# Mutating an antibody Fv against a mycobacterial alpha/beta hydrolase

An arginine at the end of a helix is the landmark of this site, flanked by small hydrophobic residues and a glycine-rich loop. It belongs to an alpha/beta hydrolase from the Mycobacteriaceae, possibly one domain of a larger protein. Every structure and outcome described here was predicted computationally, with no experimental check.

Target sequence: VPCLPRLGASSHAEELGVDAGRLAVVGDSAGGSLAAGVALAARDRGGPAICAQVLLYPGLDRDMSAPSITLLADAPMLSRDDIEYLHSLADTGTDPYLVPAYATDLSGLPPTIVVTAGCDPIRDWGERYAERLRDTGVQTTCTRYPGMYHGFLMRSEATARARVAIAEVGGLLRAKFDNPLRF

Starting Fv: VH: QVQLVQSGGGLVQPGGSLRVSCAASGFTLSEYWMDWVRQAPGKGFEWVGRSRSEEYGYTTEYAASVRGRFTISRHTSEDLLYLELNTVKTEDTAVYFCARPMFGILAGLLFPGAFDIWGQGTMVTVSS VL: DIQMTQSPSSVSASVGDRVIITCRASQGIYKYLAWYQQKPGRAPRLLIYDASTLQSGVPSRFSGRGSGTEFTLTINSLQPEDFATYYCQQDYLIIPTFGGGTKVEIK

Predicted starting complex, target first:
Amino acid sequence: VPCLPRLGASSHAEELGVDAGRLAVVGDSAGGSLAAGVALAARDRGGPAICAQVLLYPGLDRDMSAPSITLLADAPMLSRDDIEYLHSLADTGTDPYLVPAYATDLSGLPPTIVVTAGCDPIRDWGERYAERLRDTGVQTTCTRYPGMYHGFLMRSEATARARVAIAEVGGLLRAKFDNPLRF
Amino acid sequence: QVQLVQSGGGLVQPGGSLRVSCAASGFTLSEYWMDWVRQAPGKGFEWVGRSRSEEYGYTTEYAASVRGRFTISRHTSEDLLYLELNTVKTEDTAVYFCARPMFGILAGLLFPGAFDIWGQGTMVTVSS
Amino acid sequence: DIQMTQSPSSVSASVGDRVIITCRASQGIYKYLAWYQQKPGRAPRLLIYDASTLQSGVPSRFSGRGSGTEFTLTINSLQPEDFATYYCQQDYLIIPTFGGGTKVEIK
């Protein structure tokens, strides 16, 4: 069951971007690929400066050979079959603004926060993207939350780990807004 | 029916000024990014500048060739877009088109696409 | 800036002919390429965007192909109203640039 249209309409980047010169992009799941795509486009195609990106269990890739896809194929909330169905709905070609993992160069992207859920088939996509970002010198925080399923931050049943994750992201963003870096 | 109707233009001496206007109908101008594109006689197109939508504070951007000399502005309630040409040079002689870029689909940050609506064009001739 | 190079600069053709116009970008622009038709004294008309998507109201004899740096516009079975100048445009960068144009003339 796809939830993609809701995330695009409710991007936190739009809400956080009210302050001139301090735009951050935030997205979860498919909205995470949208947020990362906006950051890439702002770098490459000329858009407003992005000072941070926050990627919550993001759908950044289409690589079905990632180990978490196999290990967690039957996970609750998002399964391998769900991912295959979602991929069948769109032809992305090789466009890195639709599939951020296809970008060949991640240098010059803004400081990045990645949150992954330990019991999520797409977990490794987010963690690999974070590693690629670090390899190019982008300041990157990546936290895996063990025992959590895809979408755990958006469930009505808040957990201690969800509360910790929200506090962590909020603290990092506050620090960034209060102490902007220039590169 | 969606359309852009232009007015103004004409003959101006080097160093002079004039204003070209673009009136929108069939859509709300404040919701859209709007561009100016010019075509010198017998030549191709050159992008001149852009005014972003109200959501983006009507911020503007200009080609290097006109920056500091041209100004894009809007009438906030009347669906009018203006291009003011100041300190004009003979190389500014062209037909000036206002044009509306298609919307992008990225997360509230519109990346302009192709121009789906064009005004009819306004000739500006800079001659001593 | 991305330089857009069109070829040929002009072509002479007869009604019913198949006409192919080529556009090359100086760097990769993925699918972010548009084609326009312009008749003398008129505003351009958008024909194709995203390299291959036909604009509403444009006849199906027009088609676009390409990605990366090489793109083509094809007119299958040229009609009398198709004699015009055709331009490509990249919309990959936020500041667009245009090709130099290809004039399609009656033979």

Residues are numbered sequentially along each chain, rather than by an antibody scheme. Binder residues are marked heavy-chain or light-chain, and all others belong to the target.

In the starting model, the light chain surrounded that arginine, Arg45. Light-chain Asp91, Tyr92 and Ile94 hydrogen-bonded to it through their backbones, while light-chain Tyr30 and Tyr32 lay against the loop carrying Tyr97. From CDR-H3, heavy-chain Leu106, Leu109 and Phe111 covered the hydrophobic surface around Val38 and Ala41. Each candidate was compared with its parent, the best design up to that point.

## 1. Heavy-chain L106F + light-chain Y92V

With L106F + Y92V introduced, predicted affinity fell sharply. Heavy-chain Leu106 had rested on Leu34 and Val38. Light-chain Tyr92 had lain against Arg45 and Tyr97, hydrogen-bonding to both. The candidate could not be placed reliably, so its new contacts were unknown. Valine lacks tyrosine's ring and hydroxyl, a plausible cost, but the two mutations could not be separated.

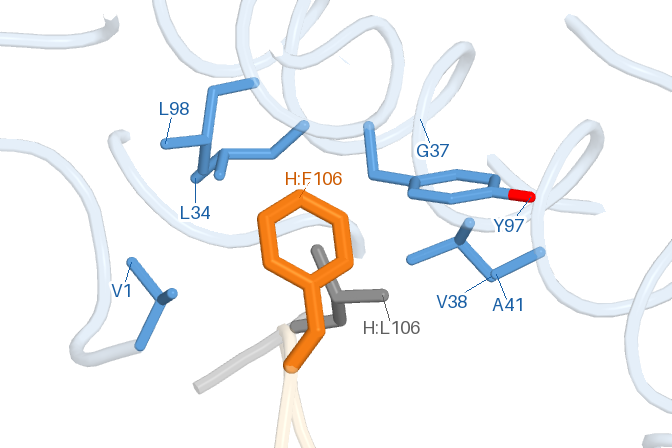
Heavy-chain L106F near Leu34, Val38 and Tyr97, with the old side chain gray, the new one orange and target residues blue. The close-ups each come from a single predicted structure, whose polar contacts are dashed; the discussion ignores those that don't recur across predictions.

## 2. Light-chain Y30M + L93W

Under Y30M + L93W, modelled affinity went down. Light-chain Tyr30 had covered Asp95, Pro96 and Tyr97, whereas light-chain Leu93 only grazed Asp44 and Arg45. No dependable binding mode emerged. Methionine may have matched the proline and tyrosine rings less well, or tryptophan may have been too bulky beside the helix end.

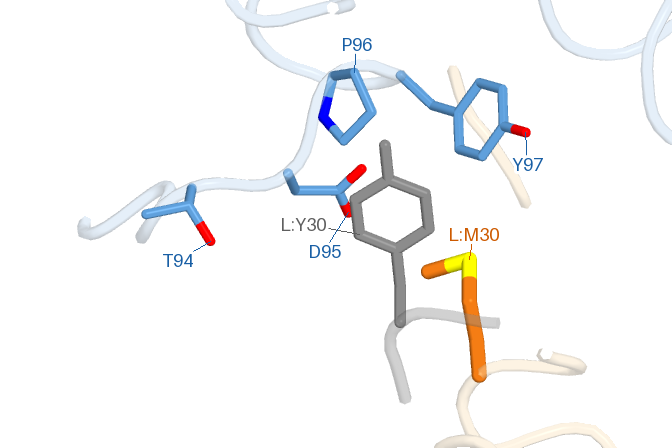
Light-chain Y30M beside Asp95, Pro96 and Tyr97.

## 3. Heavy-chain L109Y + light-chain Y92E

Applying L109Y + Y92E was predicted to weaken binding greatly. Heavy-chain Leu109 had sat among Leu23, Val38 and Pro48, a nonpolar setting in which a hydroxyl could be costly to bury. Glutamate at light-chain 92 might seem a natural partner for Arg45, but it removed the ring that had lain against Arg45 and Tyr97. With the candidate's placement uncertain, either explanation remained possible.

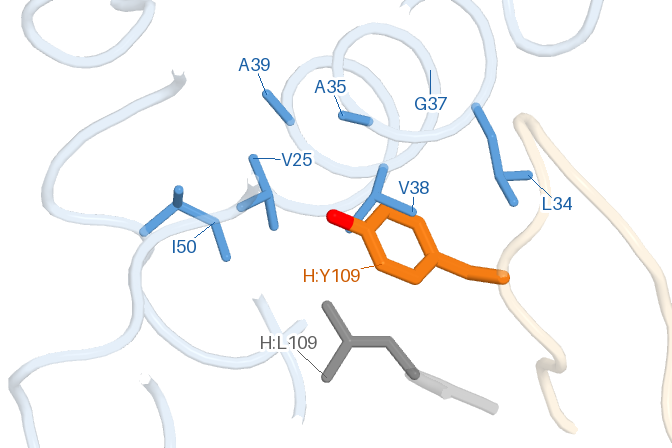
Heavy-chain L109Y overlaid on the parent's pose, near Val25, Leu34 and Val38.

## 4. Heavy-chain L106F + light-chain I94V

Once L106F + I94V was introduced, computed affinity fell. Heavy-chain Leu106 again gave up its place on Leu34 and Val38 to a larger ring. Light-chain Ile94 had lain against Arg45 and Gly46, with a main-chain hydrogen bond to the arginine. Valine could in principle keep that bond while offering less surface, but the model was too uncertain to show which mutation mattered.

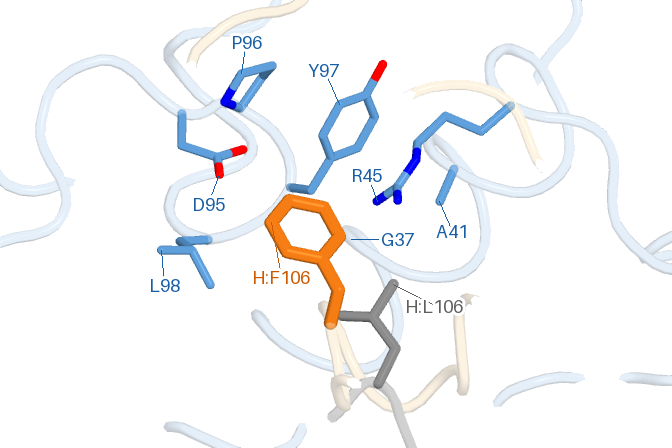
Heavy-chain L106F superposed on the parent's pose, near Ala41, Tyr97 and Leu98.

## 5. Light-chain Y92H

Under Y92H alone, predicted affinity dropped. The Fv no longer settled into a trustworthy pose. Histidine is aromatic and can hydrogen-bond, but it is shorter and more polar than tyrosine. I would infer that light-chain 92 needed the full phenol to span Arg45 and Tyr97, which also fitted the valine and glutamate candidates.

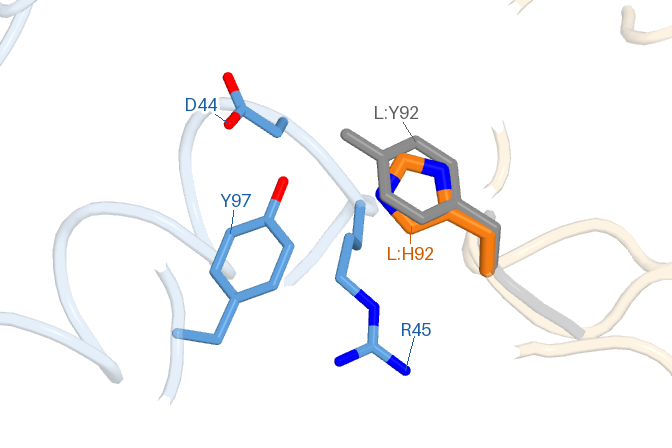
Light-chain Y92H overlaid on the parent's pose, beside Asp44, Arg45 and Tyr97.

## 6. Heavy-chain F111L + light-chain I94G

With F111L + I94G applied, binding was expected to weaken markedly. Heavy-chain Phe111 had covered Ala41, Ala42, Arg45 and Gly47, where small side chains leave a shallow surface well suited to a flat ring. Glycine at light-chain 94 removed the side chain that met Arg45 and Gly46, and probably loosened the loop. Both mutations took bulk from around the arginine, though the unresolved pose left their shares unknown.

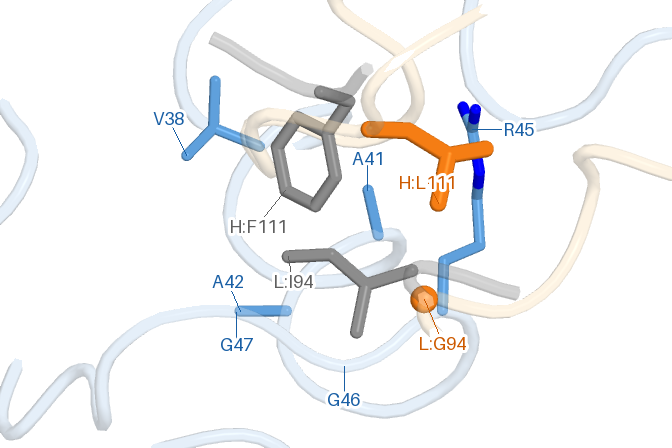
Heavy-chain F111L and light-chain I94G on the parent's pose, around Ala41, Ala42, Arg45 and Gly46.

## 7. Heavy-chain A107G + L109F

With A107G + L109F introduced, predicted affinity rose. Heavy-chain Ala107 had only brushed Ser11, Leu34 and Val38, while heavy-chain Leu109 had engaged Leu23, Val38 and Pro48. Neither replacement held a consistent contact, although neighbouring heavy-chain Leu110 now rested on Val38. The contacts did not really explain the gain; perhaps the pair let CDR-H3 settle differently. Both mutations were carried forward in the new parent.

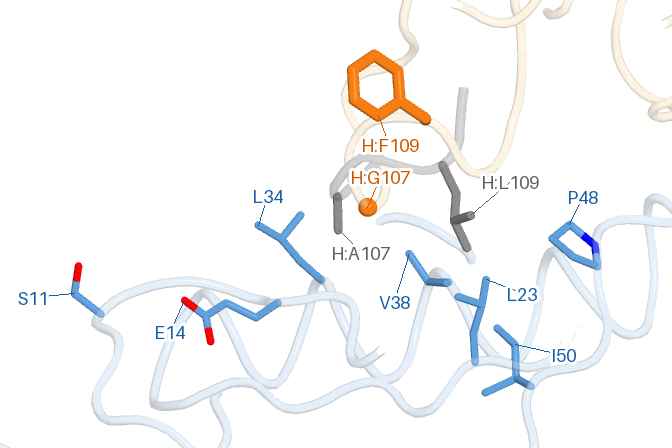
Heavy-chain L109F and A107G near Leu23, Leu34, Val38 and Pro48.

## 8. Heavy-chain W33F + L106F

Under W33F + L106F, modelled affinity went up. Heavy-chain Trp33 had made no lasting contact, but the smaller phenylalanine lay against Gly47. Heavy-chain Leu106, which in this parent rested on Tyr97, became a ring reaching Leu34, Gly37, Val38, Ala41, Tyr97 and Leu98.

The pose also shifted. Heavy-chain Arg52 gained a hydrogen bond to the Gly47 backbone, heavy-chain Tyr56 met Pro48, and heavy-chain Phe109 reached Val25. In exchange, heavy-chain Leu110 lost its hold on Val38 and Pro48, and light-chain Tyr30 eased away from Pro96.

L106F had appeared in two unfavorable candidates, so its value probably depended on the accompanying mutations or the altered CDR-H3. Neither mutation could take sole credit, and both passed into the new parent.

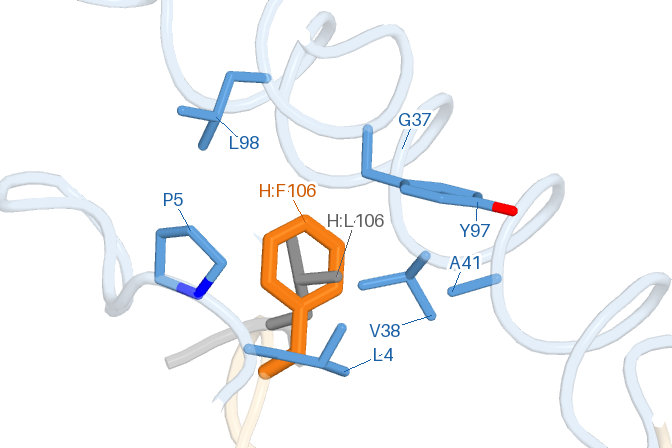
Heavy-chain L106F among Gly37, Val38, Ala41, Tyr97 and Leu98.

## 9. Light-chain Y30L

Applying Y30L was predicted to weaken binding. Light-chain Tyr30 had only a glancing contact with Pro96 in this parent, and leucine kept no regular contact at all. So light a touch hardly accounted for the loss. Still, methionine had also been part of a poorer candidate, suggesting that an aromatic ring suited this edge of the site.

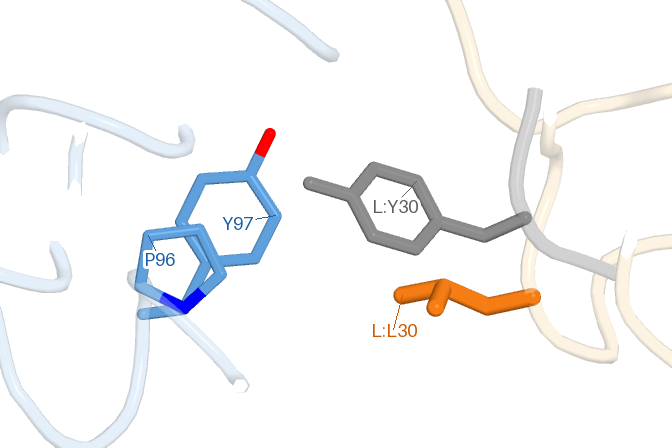
Light-chain Y30L next to Pro96 and Tyr97.

## 10. Heavy-chain Y56F + L110N

With Y56F + L110N introduced, computed affinity fell steeply. Heavy-chain Tyr56 had rested on Leu23 and Pro48, and heavy-chain Leu110 had skimmed Gly47 and Pro48. The candidate could not be docked with any certainty. One mutation removed only a hydroxyl, while the other put a polar amide among the hydrophobic residues of CDR-H3. I would suspect the latter, though it was never tested alone.

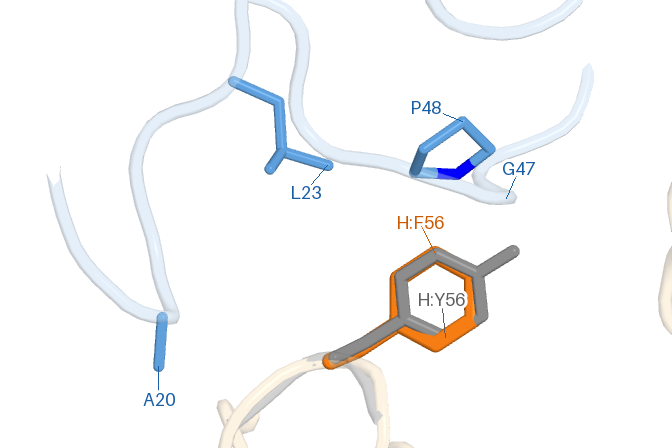
Heavy-chain Y56F overlaid on the parent's pose, near Ala20, Leu23 and Pro48.

## 11. Heavy-chain R52T

Under R52T, predicted affinity dropped sharply. Heavy-chain Arg52 had hydrogen-bonded to the backbone of Gly46 and Gly47, and without it no convincing pose remained. Glycines leave their main chain accessible, and a long arginine can donate hydrogen bonds to the carbonyls. Threonine was presumably too short to substitute.

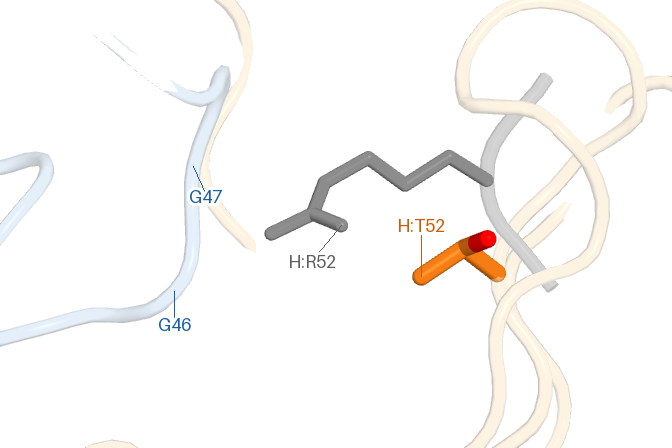
Heavy-chain R52T facing Gly46 and Gly47.

## 12. Heavy-chain P112Q + light-chain Y92L

With P112Q + Y92L applied, binding was expected to be much weaker. Heavy-chain Pro112 had accepted a hydrogen bond from Arg45 through its backbone, and light-chain Tyr92 had still bridged Arg45 and Tyr97. The new arrangement was not reliably defined. Glutamine keeps the carbonyl but not the ring that may have oriented it, and leucine cannot reproduce a phenol. Either could have disturbed the arginine's surroundings.

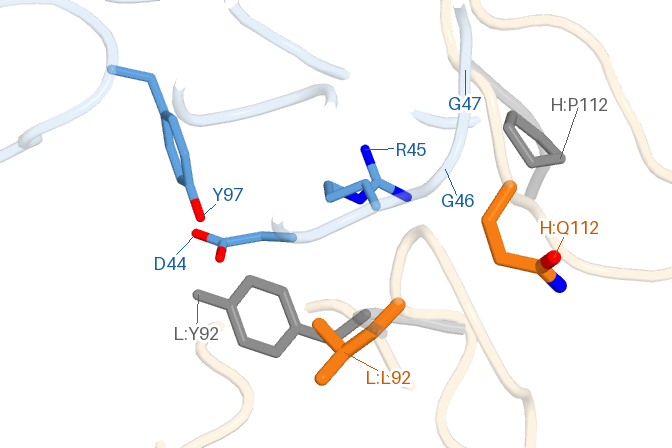
Light-chain Y92L and heavy-chain P112Q on the parent's pose, around Arg45 and Tyr97.

## 13. Heavy-chain R52I + G107L

Once R52I + G107L was introduced, modelled affinity fell heavily. Isoleucine could not replace the hydrogen bonds from heavy-chain Arg52 to Gly46 and Gly47, consistent with the threonine result. Heavy-chain Gly107 had just skirted Ala13, Leu34 and Val38, where leucine might have crowded the loop. The pose was uncertain, and losing the arginine could have been enough by itself.

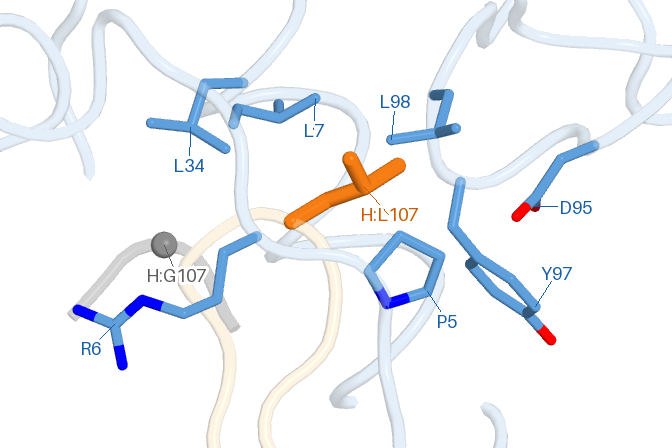
Heavy-chain G107L superposed on the parent's pose, near Leu7, Leu34 and Tyr97.

## 14. Heavy-chain F109Y + light-chain Y32W

Under F109Y + Y32W, predicted affinity went far down. Heavy-chain Phe109 had nestled against Glu15, Val25, Val38 and Pro48, and light-chain Tyr32 had flanked Arg45. No credible placement was found. Tyrosine at heavy-chain 109 had now featured in two large losses, suggesting that a hydroxyl was unwelcome in this mostly nonpolar recess. It was paired each time, however, and here tryptophan could equally have crowded Arg45.

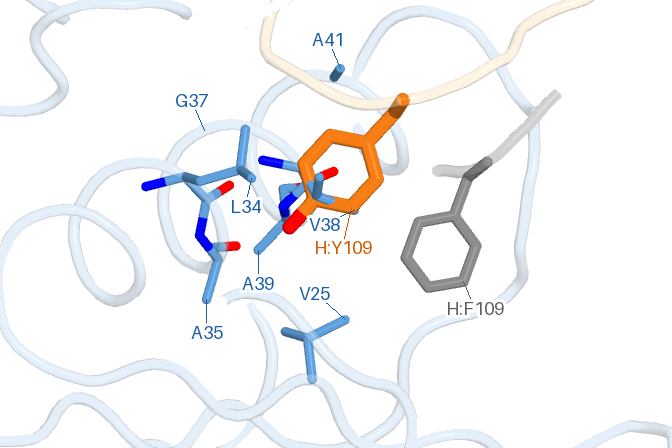
Heavy-chain F109Y overlaid on the parent's pose, near Val25, Leu34 and Val38.

## 15. Heavy-chain Y56N

Applying Y56N was predicted to strengthen binding. Heavy-chain Tyr56 had pressed against Leu23 and Pro48, whereas asparagine only lightly met Ala20, Gly21, Pro48 and Ala49. No new bond explained the improvement. A smaller polar residue may simply have fitted this rim more easily. The ring was evidently dispensable, and Y56N was kept in the new parent.

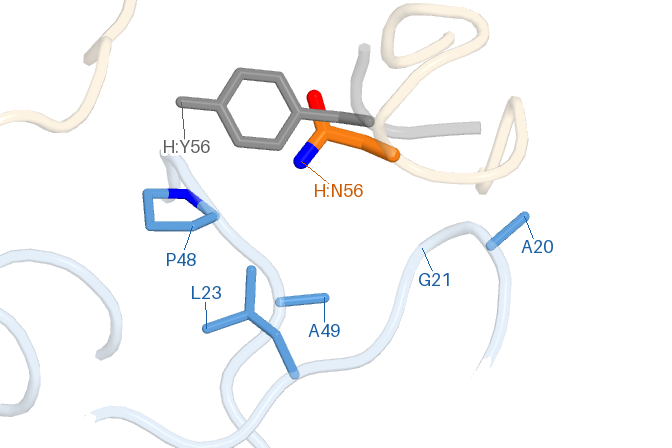
Heavy-chain Y56N near Ala20, Gly21, Leu23, Pro48 and Ala49.

## 16. Heavy-chain A114P

With A114P introduced, computed affinity fell. Neither alanine nor proline at heavy-chain 114 made a persistent target contact, yet the backbone hydrogen bond from nearby heavy-chain Pro112 to Arg45 disappeared. The added proline probably reshaped the base of CDR-H3, acting on the interface from a distance.

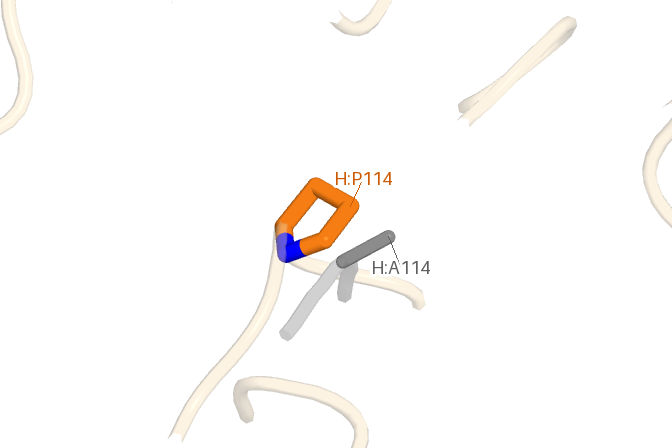
Heavy-chain A114P, with no target residue close enough to be drawn.

## The resulting design

Candidate 15 was the best overall, with a confidently modelled interface and far better predicted binding than the start. It carried heavy-chain W33F + Y56N + L106F + A107G + L109F and an unchanged light chain.

Final Fv: VH: QVQLVQSGGGLVQPGGSLRVSCAASGFTLSEYFMDWVRQAPGKGFEWVGRSRSEENGYTTEYAASVRGRFTISRHTSEDLLYLELNTVKTEDTAVYFCARPMFGIFGGFLFPGAFDIWGQGTMVTVSS VL: DIQMTQSPSSVSASVGDRVIITCRASQGIYKYLAWYQQKPGRAPRLLIYDASTLQSGVPSRFSGRGSGTEFTLTINSLQPEDFATYYCQQDYLIIPTFGGGTKVEIK

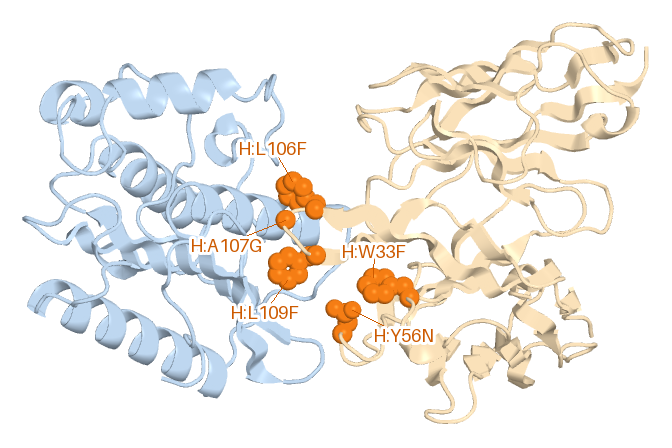
The final complex, with the target pale blue, the binder pale orange and side chains that differ from the start as orange spheres.

## What this target wants from a binder

The predictions favored enclosing Arg45, with backbone hydrogen bonds from light-chain Asp91, light-chain Tyr92 and heavy-chain Pro112, and side-chain packing from light-chain Tyr32, Tyr92 and Ile94. Tyrosine was preferred at light-chain 30 and 92, both meeting Tyr97 in the final model. Heavy-chain 52 called for arginine, a long hydrogen-bond donor reaching the Gly46 and Gly47 backbone.

The favored design covered the hydrophobic face with phenylalanines: heavy-chain 106 at Val38 and Tyr97, 109 at Leu23, Val25 and Pro48, 111 at Ala41 and Ala42, and 33 at Gly47. It had glycine at heavy-chain 107 and a small polar residue at heavy-chain 56. Of these, only the asparagine was tested alone. Heavy-chain Glu55 remained close to the like-charged Glu15, an untested possible liability.

The predictions argued most directly against replacing light-chain Tyr30, light-chain Tyr92 or heavy-chain Arg52, and against proline at heavy-chain 114. On the weaker evidence of paired mutations, they also disfavored polar groups at heavy-chain 109 and 110, and trimming or enlarging the side chains around Arg45.